Side-chain edits in a minibinder against a Knr4/Smi1-like protein

The starting design was a helical minibinder of 76 residues that could not be placed reliably on its target, a Knr4/Smi1-like domain-containing protein from Enterobacterales. Every structure and change in binding described here came from computation, not measurement.

Target sequence: MPIVYGNGLNNEKIVEIENKYSISFSKEYIDFLNKNNGLIIRDPEFCNLPYNKVDNGYISFHTLFGLDFINENFDLIGNNDDYLDEISFIDSSFIIGSDPGDNFYVLVNNGNYKGIYYWDRTHLHVEDDLQGYHFEEVDECGNLYKVSDSFGDFLKYIIEFTKNEEN

Starting binder: HLSPEERAALEKRYKEQAPRLAKNIIKRMRKGPDLSRLREVAKFIGDPMILRFVAEEIAKEDPEIAKLFREVVAAL

Each step edited the parent, meaning the best design so far, and edits were carried forward only where stated. Target residues are labelled as such, and all others belong to the binder.

Step 1 made R20E/N24L in helix 1, where no contacts could yet be assigned. The predicted effect was negative. The variant also lacked a reliable placement, so contacts offered no explanation.

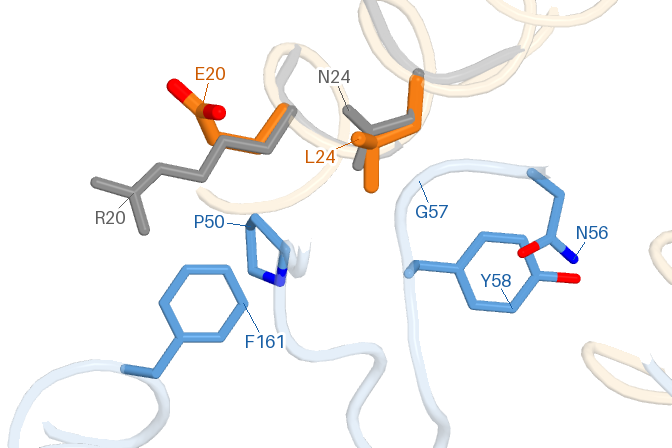
R20E/N24L near target N56 and Y58, with the old binder laid onto the new pose, old side chains in gray, new ones in orange and target residues in blue. These views use one predicted model apiece and draw its polar contacts as dashes; the text follows the consensus of the predictions, so the two can differ.

Step 2, G32A, changed a glycine with no assignable partners in the loop after helix 1. The modelled interface improved greatly, and this became the parent. The binder now had a defined position, with A32 resting against target E72 and its backbone hydrogen-bonded to target N73. Alanine allows fewer backbone conformations than glycine and may have steadied the loop.

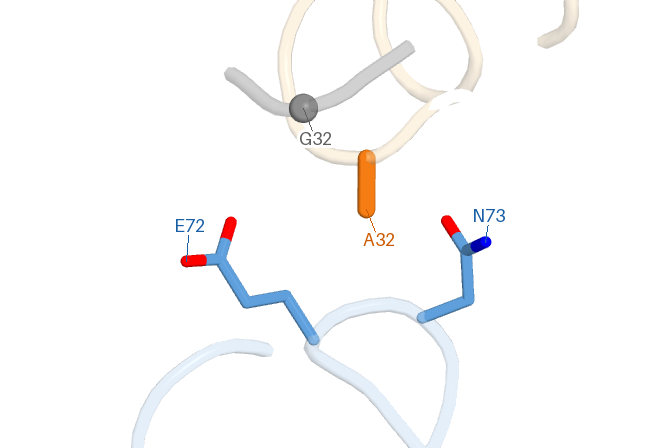
G32A beside target E72 and N73.

Step 3 introduced R20Y/K23N/R28I into helix 1. R20 had lain against target T122 and H123, and K23 had no lasting partner. R28 had hydrogen-bonded to target N79 and the backbone of target N73, and formed a salt bridge with target D102. Predicted affinity was much lower, and the binder's position became uncertain. Isoleucine cannot supply those polar bonds, which may have contributed.

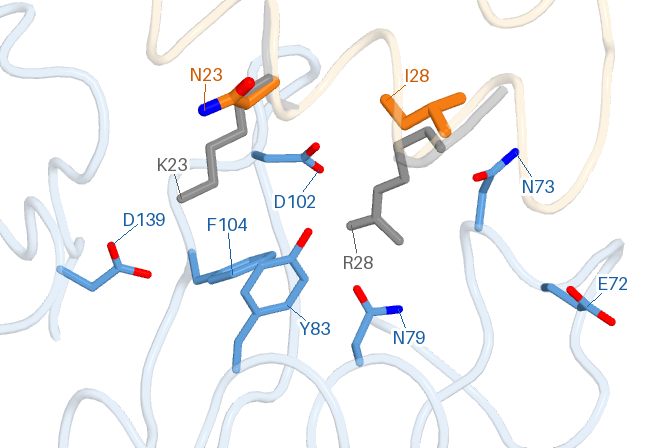
R28I and K23N on the parent's pose, with target N73, N79 and D102.

Step 4 made V41I/K43Y/F44T in helix 2. V41 had grazed target P100, K43 had paired with target E45, and F44 had nestled among target F46, S60, D99, P100, G101 and L124. The combination was computed to be strongly unfavorable and left no dependable placement. Small, polar threonine probably could not fill the ring's space, although its effect was not isolated.

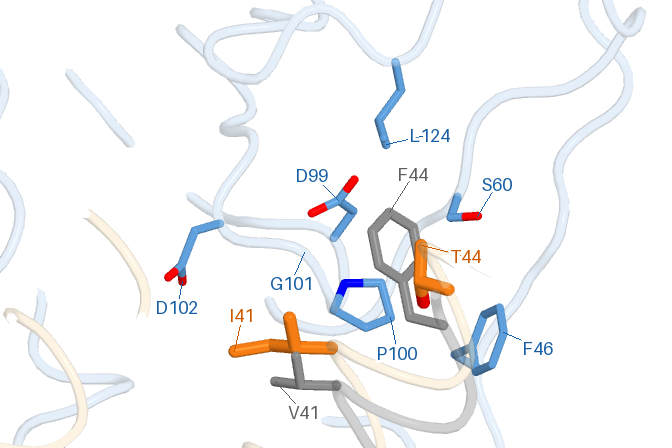
F44T and V41I with target F46, P100 and L124.

In step 5, R28H/K31Y/E40Y replaced R28 along with two other charged residues. K31, on helix 1, had touched target E72 and formed a salt bridge with target D82. E40, on helix 2, had hydrogen-bonded to target H62 close to the like charge of target E45. The modelled interface deteriorated sharply and could no longer be defined. Removing two positive charges from an acidic surface was a plausible cause.

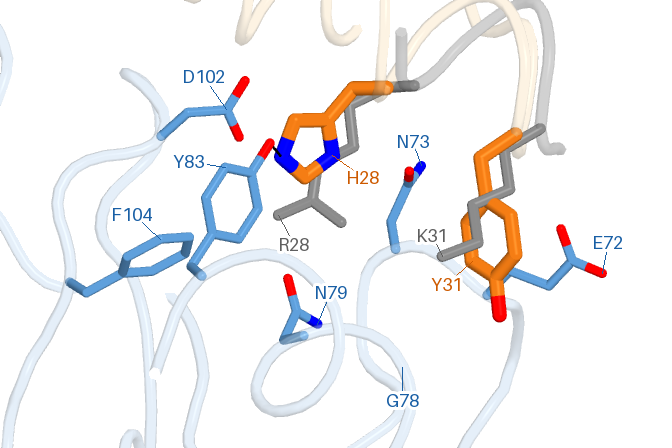
R28H and K31Y with target E72, N73 and D102.

Step 6, R20W/R28Y/F44I, altered the residues facing target T122, D102 and F46, respectively. The variant was far inferior by the score, with no trustworthy binding geometry. Aromatic rings cannot form arginine's salt bridges, and branched isoleucine lacks phenylalanine's flat face, so several losses may have combined.

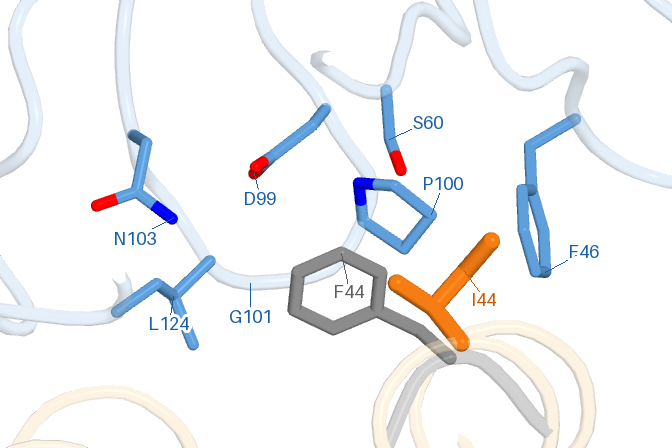
F44I on the parent's pose, among target F46, P100 and L124.

Step 7 tried R20Y/R28H/A32P, changing both arginines again and the alanine beside target E72 and N73. The predicted effect was strongly negative, and the pose was unresolved. Proline has no backbone amide hydrogen and may have reshaped the loop, but either arginine edit could also have been responsible.

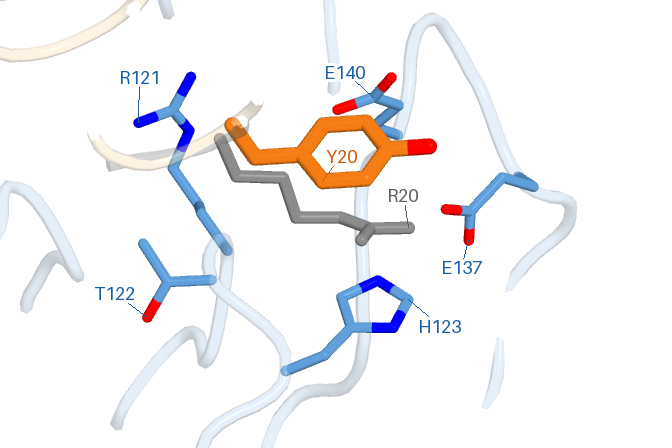
R20Y on the parent's pose, near target T122, H123 and E140.

Step 8 made K31N/D34Y/F44T. K31 had paired with target D82, loop residue D34 had hydrogen-bonded to target N71, and F44 had covered the patch around target P100. Predicted affinity was far lower. No clear placement emerged, perhaps because three separate attachment points were disturbed at once.

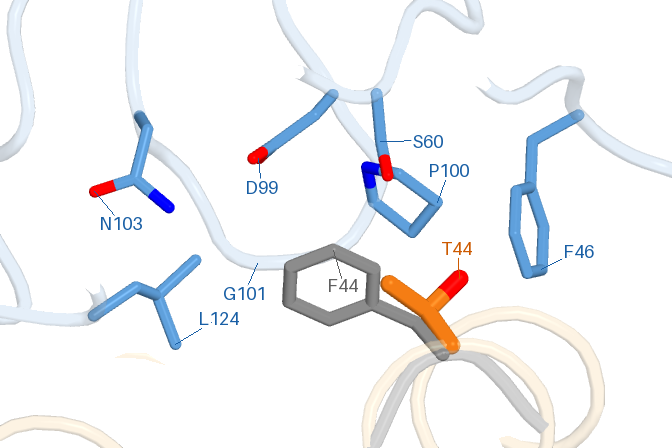
F44T on the parent's pose, with target F46, P100 and L124.

Step 9 brought L21E/K27W to helix 1, where L21 had contacted target T122 and K27 had leaned on target D82 and Y83. The pair was computed to be highly unfavorable, leaving the binder's location in doubt. Both edits made the net charge more negative, which probably suited this acidic site poorly.

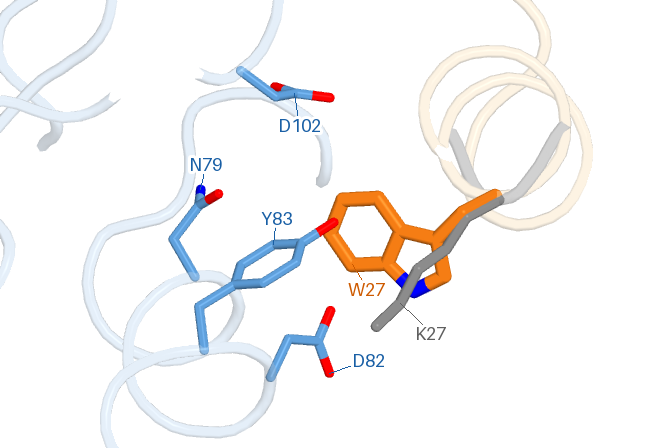
K27W on the parent's pose, beside target D82 and Y83.

Step 10 was N24S/R28N. N24 had touched target D102 and hydrogen-bonded to the backbone of target G101, while R28 had linked target N73, N79 and D102. Predicted affinity was much higher, and both edits were kept. S24 lay against target D102 and hydrogen-bonded to target R121. N28 contacted target N73, with a backbone hydrogen bond, and also bonded to target D102. Elsewhere, Q17, R20 and A32 gained contacts with target H123, E140 and N71, respectively, while R13 lost a salt bridge to target D55. The shorter polar pair may have let helix 1 seat better, though neither edit could be credited alone.

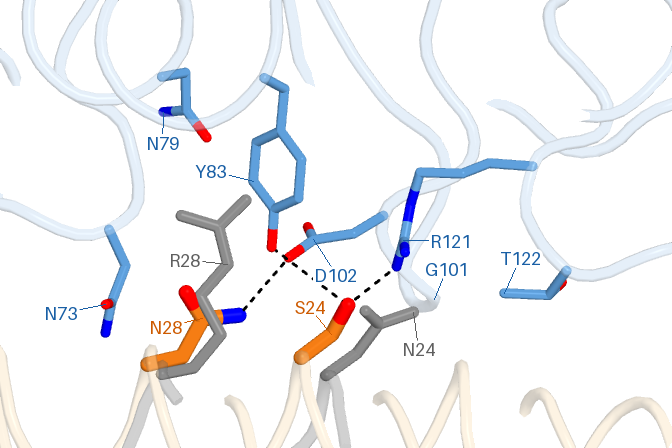
R28N and N24S with target N73, D102 and R121.

Step 11 made R20I/E40V/I50K. R20 had touched target T122 and H123 and formed a salt bridge with target E140. E40 had contacted target E45 and H62, and I50, in helix 3, had no regular partner. The modelled interface improved, and all three edits entered the parent. I20 retained target T122, V40 settled among target P44, F46, H62 and P100, and K50 only brushed target L124. S36 and R39 gained bonds to target D43, while R13 and Q17 lost some packing. Valine plausibly suited its largely nonpolar surroundings better than an acid did, but the edits were not separated.

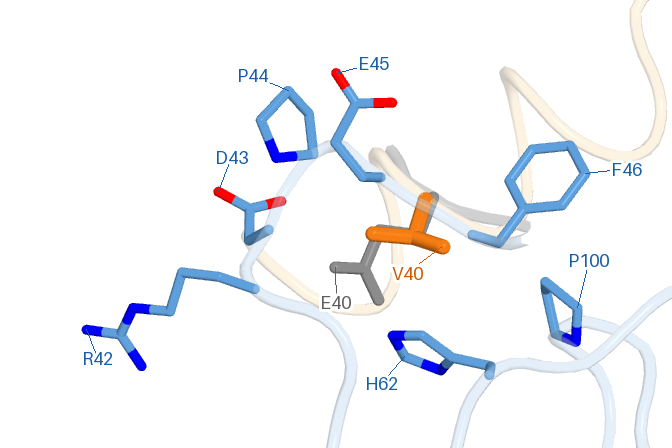
E40V among target P44, F46, H62 and P100.

Step 12, R13N, shortened a helix 1 residue that had only skimmed target D55, L124 and V126. Predicted affinity was essentially unchanged, and the parent stayed. N13 found no stable partner, and the bonds from Q17 to target H123 and R39 to target D43 disappeared, suggesting that these peripheral contacts mattered little.

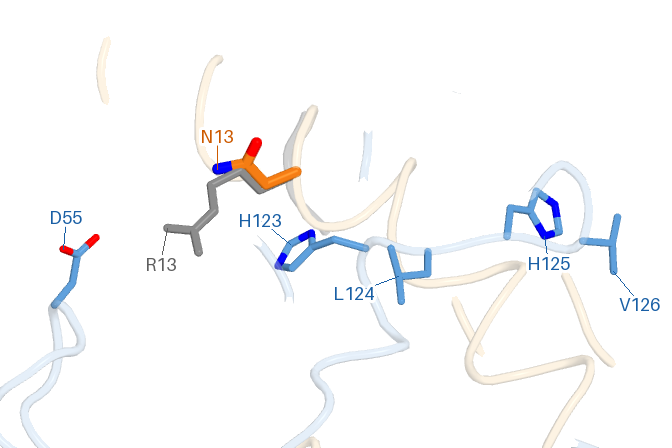
R13N near target D55, L124 and V126.

Step 13 placed S36D/V40R in helix 2. S36 had hydrogen-bonded to target D43, and V40 had occupied the patch around target F46. The predicted effect was large and negative. The binder shifted, leaving D36 without a steady partner and R40 bonded to target Y83 and D102 but close to the positive target R121. Repulsion between D36 and target D43, or arginine's poor fit in valine's space, could have driven the move.

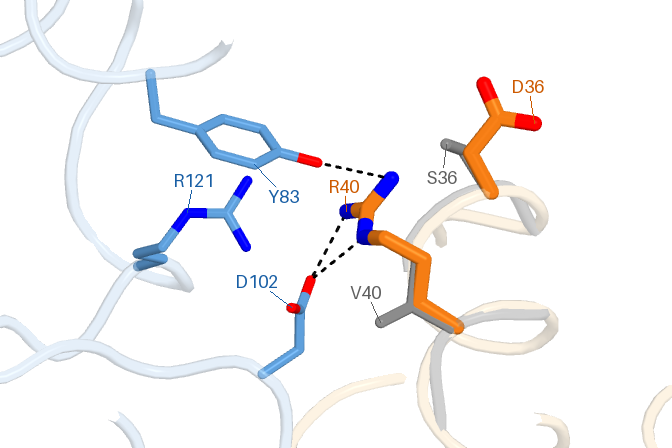
V40R and S36D with target Y83, D102 and R121, the old binder laid onto the new pose.

In step 14, S24D/K27N changed the serine touching target D102 and the lysine paired with target D82. This variant was markedly inferior by the score and could not be positioned with confidence. Setting one acid beside another while removing a salt bridge was a likely reason.

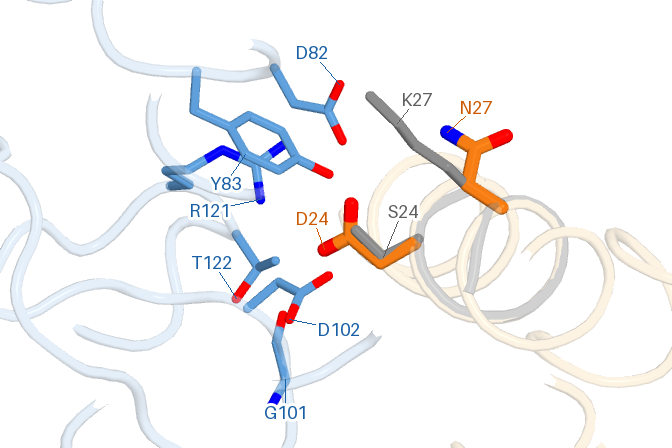
S24D and K27N on the parent's pose, with target D82 and D102.

Step 15 tested I20V/L21F/K31E. I20 and L21 had shared target T122, L21 had also touched target G101, and K31 had met target E72 and D82. The modelled interface deteriorated severely, with no reliable pose remaining. E31 may have been repelled by those two acids, and the resized hydrophobic residues may have fitted less well.

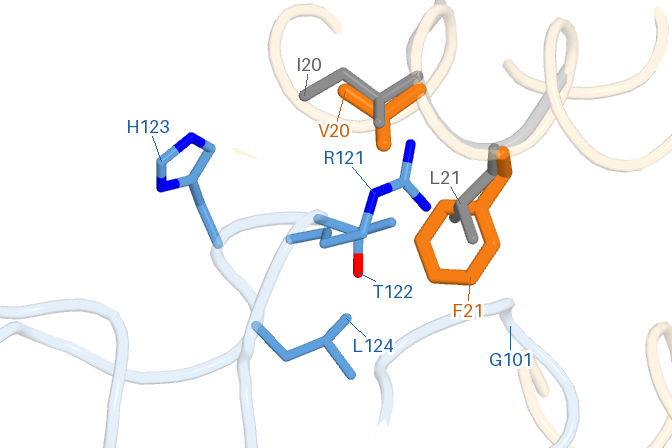
L21F and I20V on the parent's pose, near target G101 and T122.

Step 16, A32H, enlarged the loop residue resting on target N71. The predicted effect was neutral, so alanine was retained. H32 touched target N71, hydrogen-bonded to target E72 and made a backbone bond to target N73, while R39 lost its salt bridge to target D43. The site apparently had room for histidine, but the extra contacts brought no net gain.

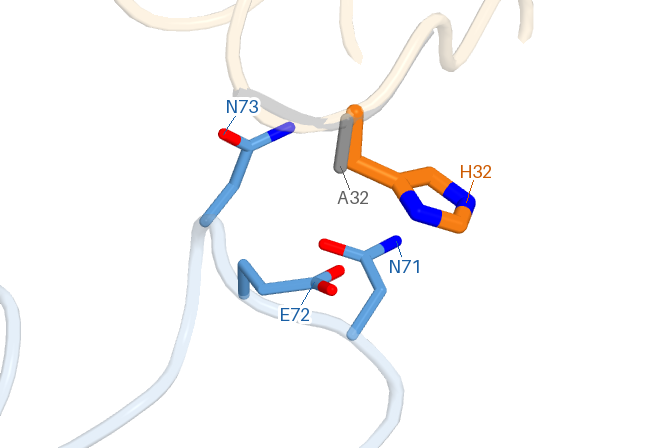
A32H beside target N71, E72 and N73.

Step 17 combined S24Y/A32R, at residues that had touched target D102 and N71, respectively. It was computed to be very unfavorable. Y24 lay against target R121 and T122, R32 met target E72, and I20 and L21 gained packing. However, N28 lost its hold on target N73, and D34 its bond to target N71. The bulkier pair may have pried this polar region apart.

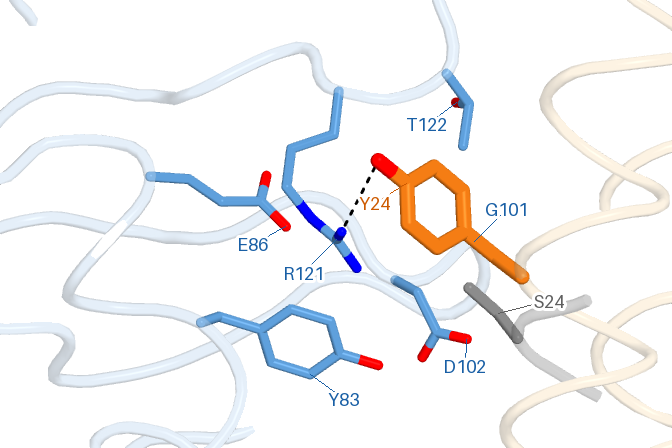
S24Y with target D102, R121 and T122.

The best design came from step 11. It carried R20I/N24S/R28N/G32A/E40V/I50K, had a confidently modelled interface, and was far superior to the start by the score.

Final binder: HLSPEERAALEKRYKEQAPILAKSIIKNMRKAPDLSRLRVVAKFIGDPMKLRFVAEEIAKEDPEIAKLFREVVAAL

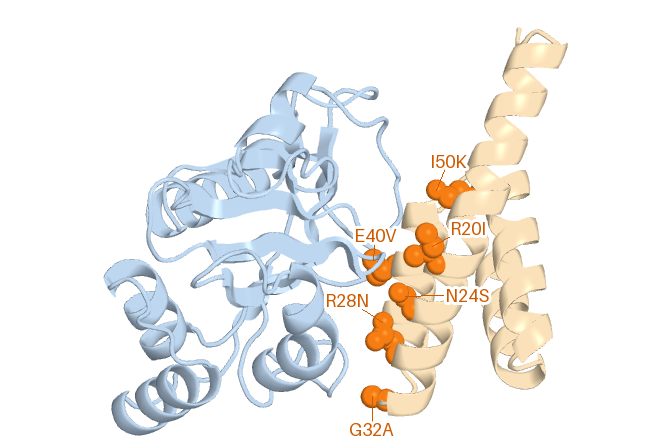
The final complex, with the target in pale blue, the binder in pale orange and side chains that differ from the start as orange spheres.

The predictions favored a binder with a nonpolar center and a polar rim matched to an acidic target. On helix 2, compact V40 and aromatic F44 covered the patch around target F46 and P100, while on helix 1, aliphatic I20 and L21 met target T122. Short, neutral polar residues at 24 and 28 suited the region around target D102 and N73. Positive K27 and K31 paired with target D82, as the unedited R37 did with target D102. In the loop, position 32 was better as alanine than glycine and tolerated histidine, and D34 bonded to target N71. Position 13 mattered little.

The predictions disfavored combinations that put acids at 21, 24, 31 or 36, bulky side chains at 24 or 28, arginine at 40, or a smaller residue at 44. Because those edits came in groups, each warning remained an inference about the individual position.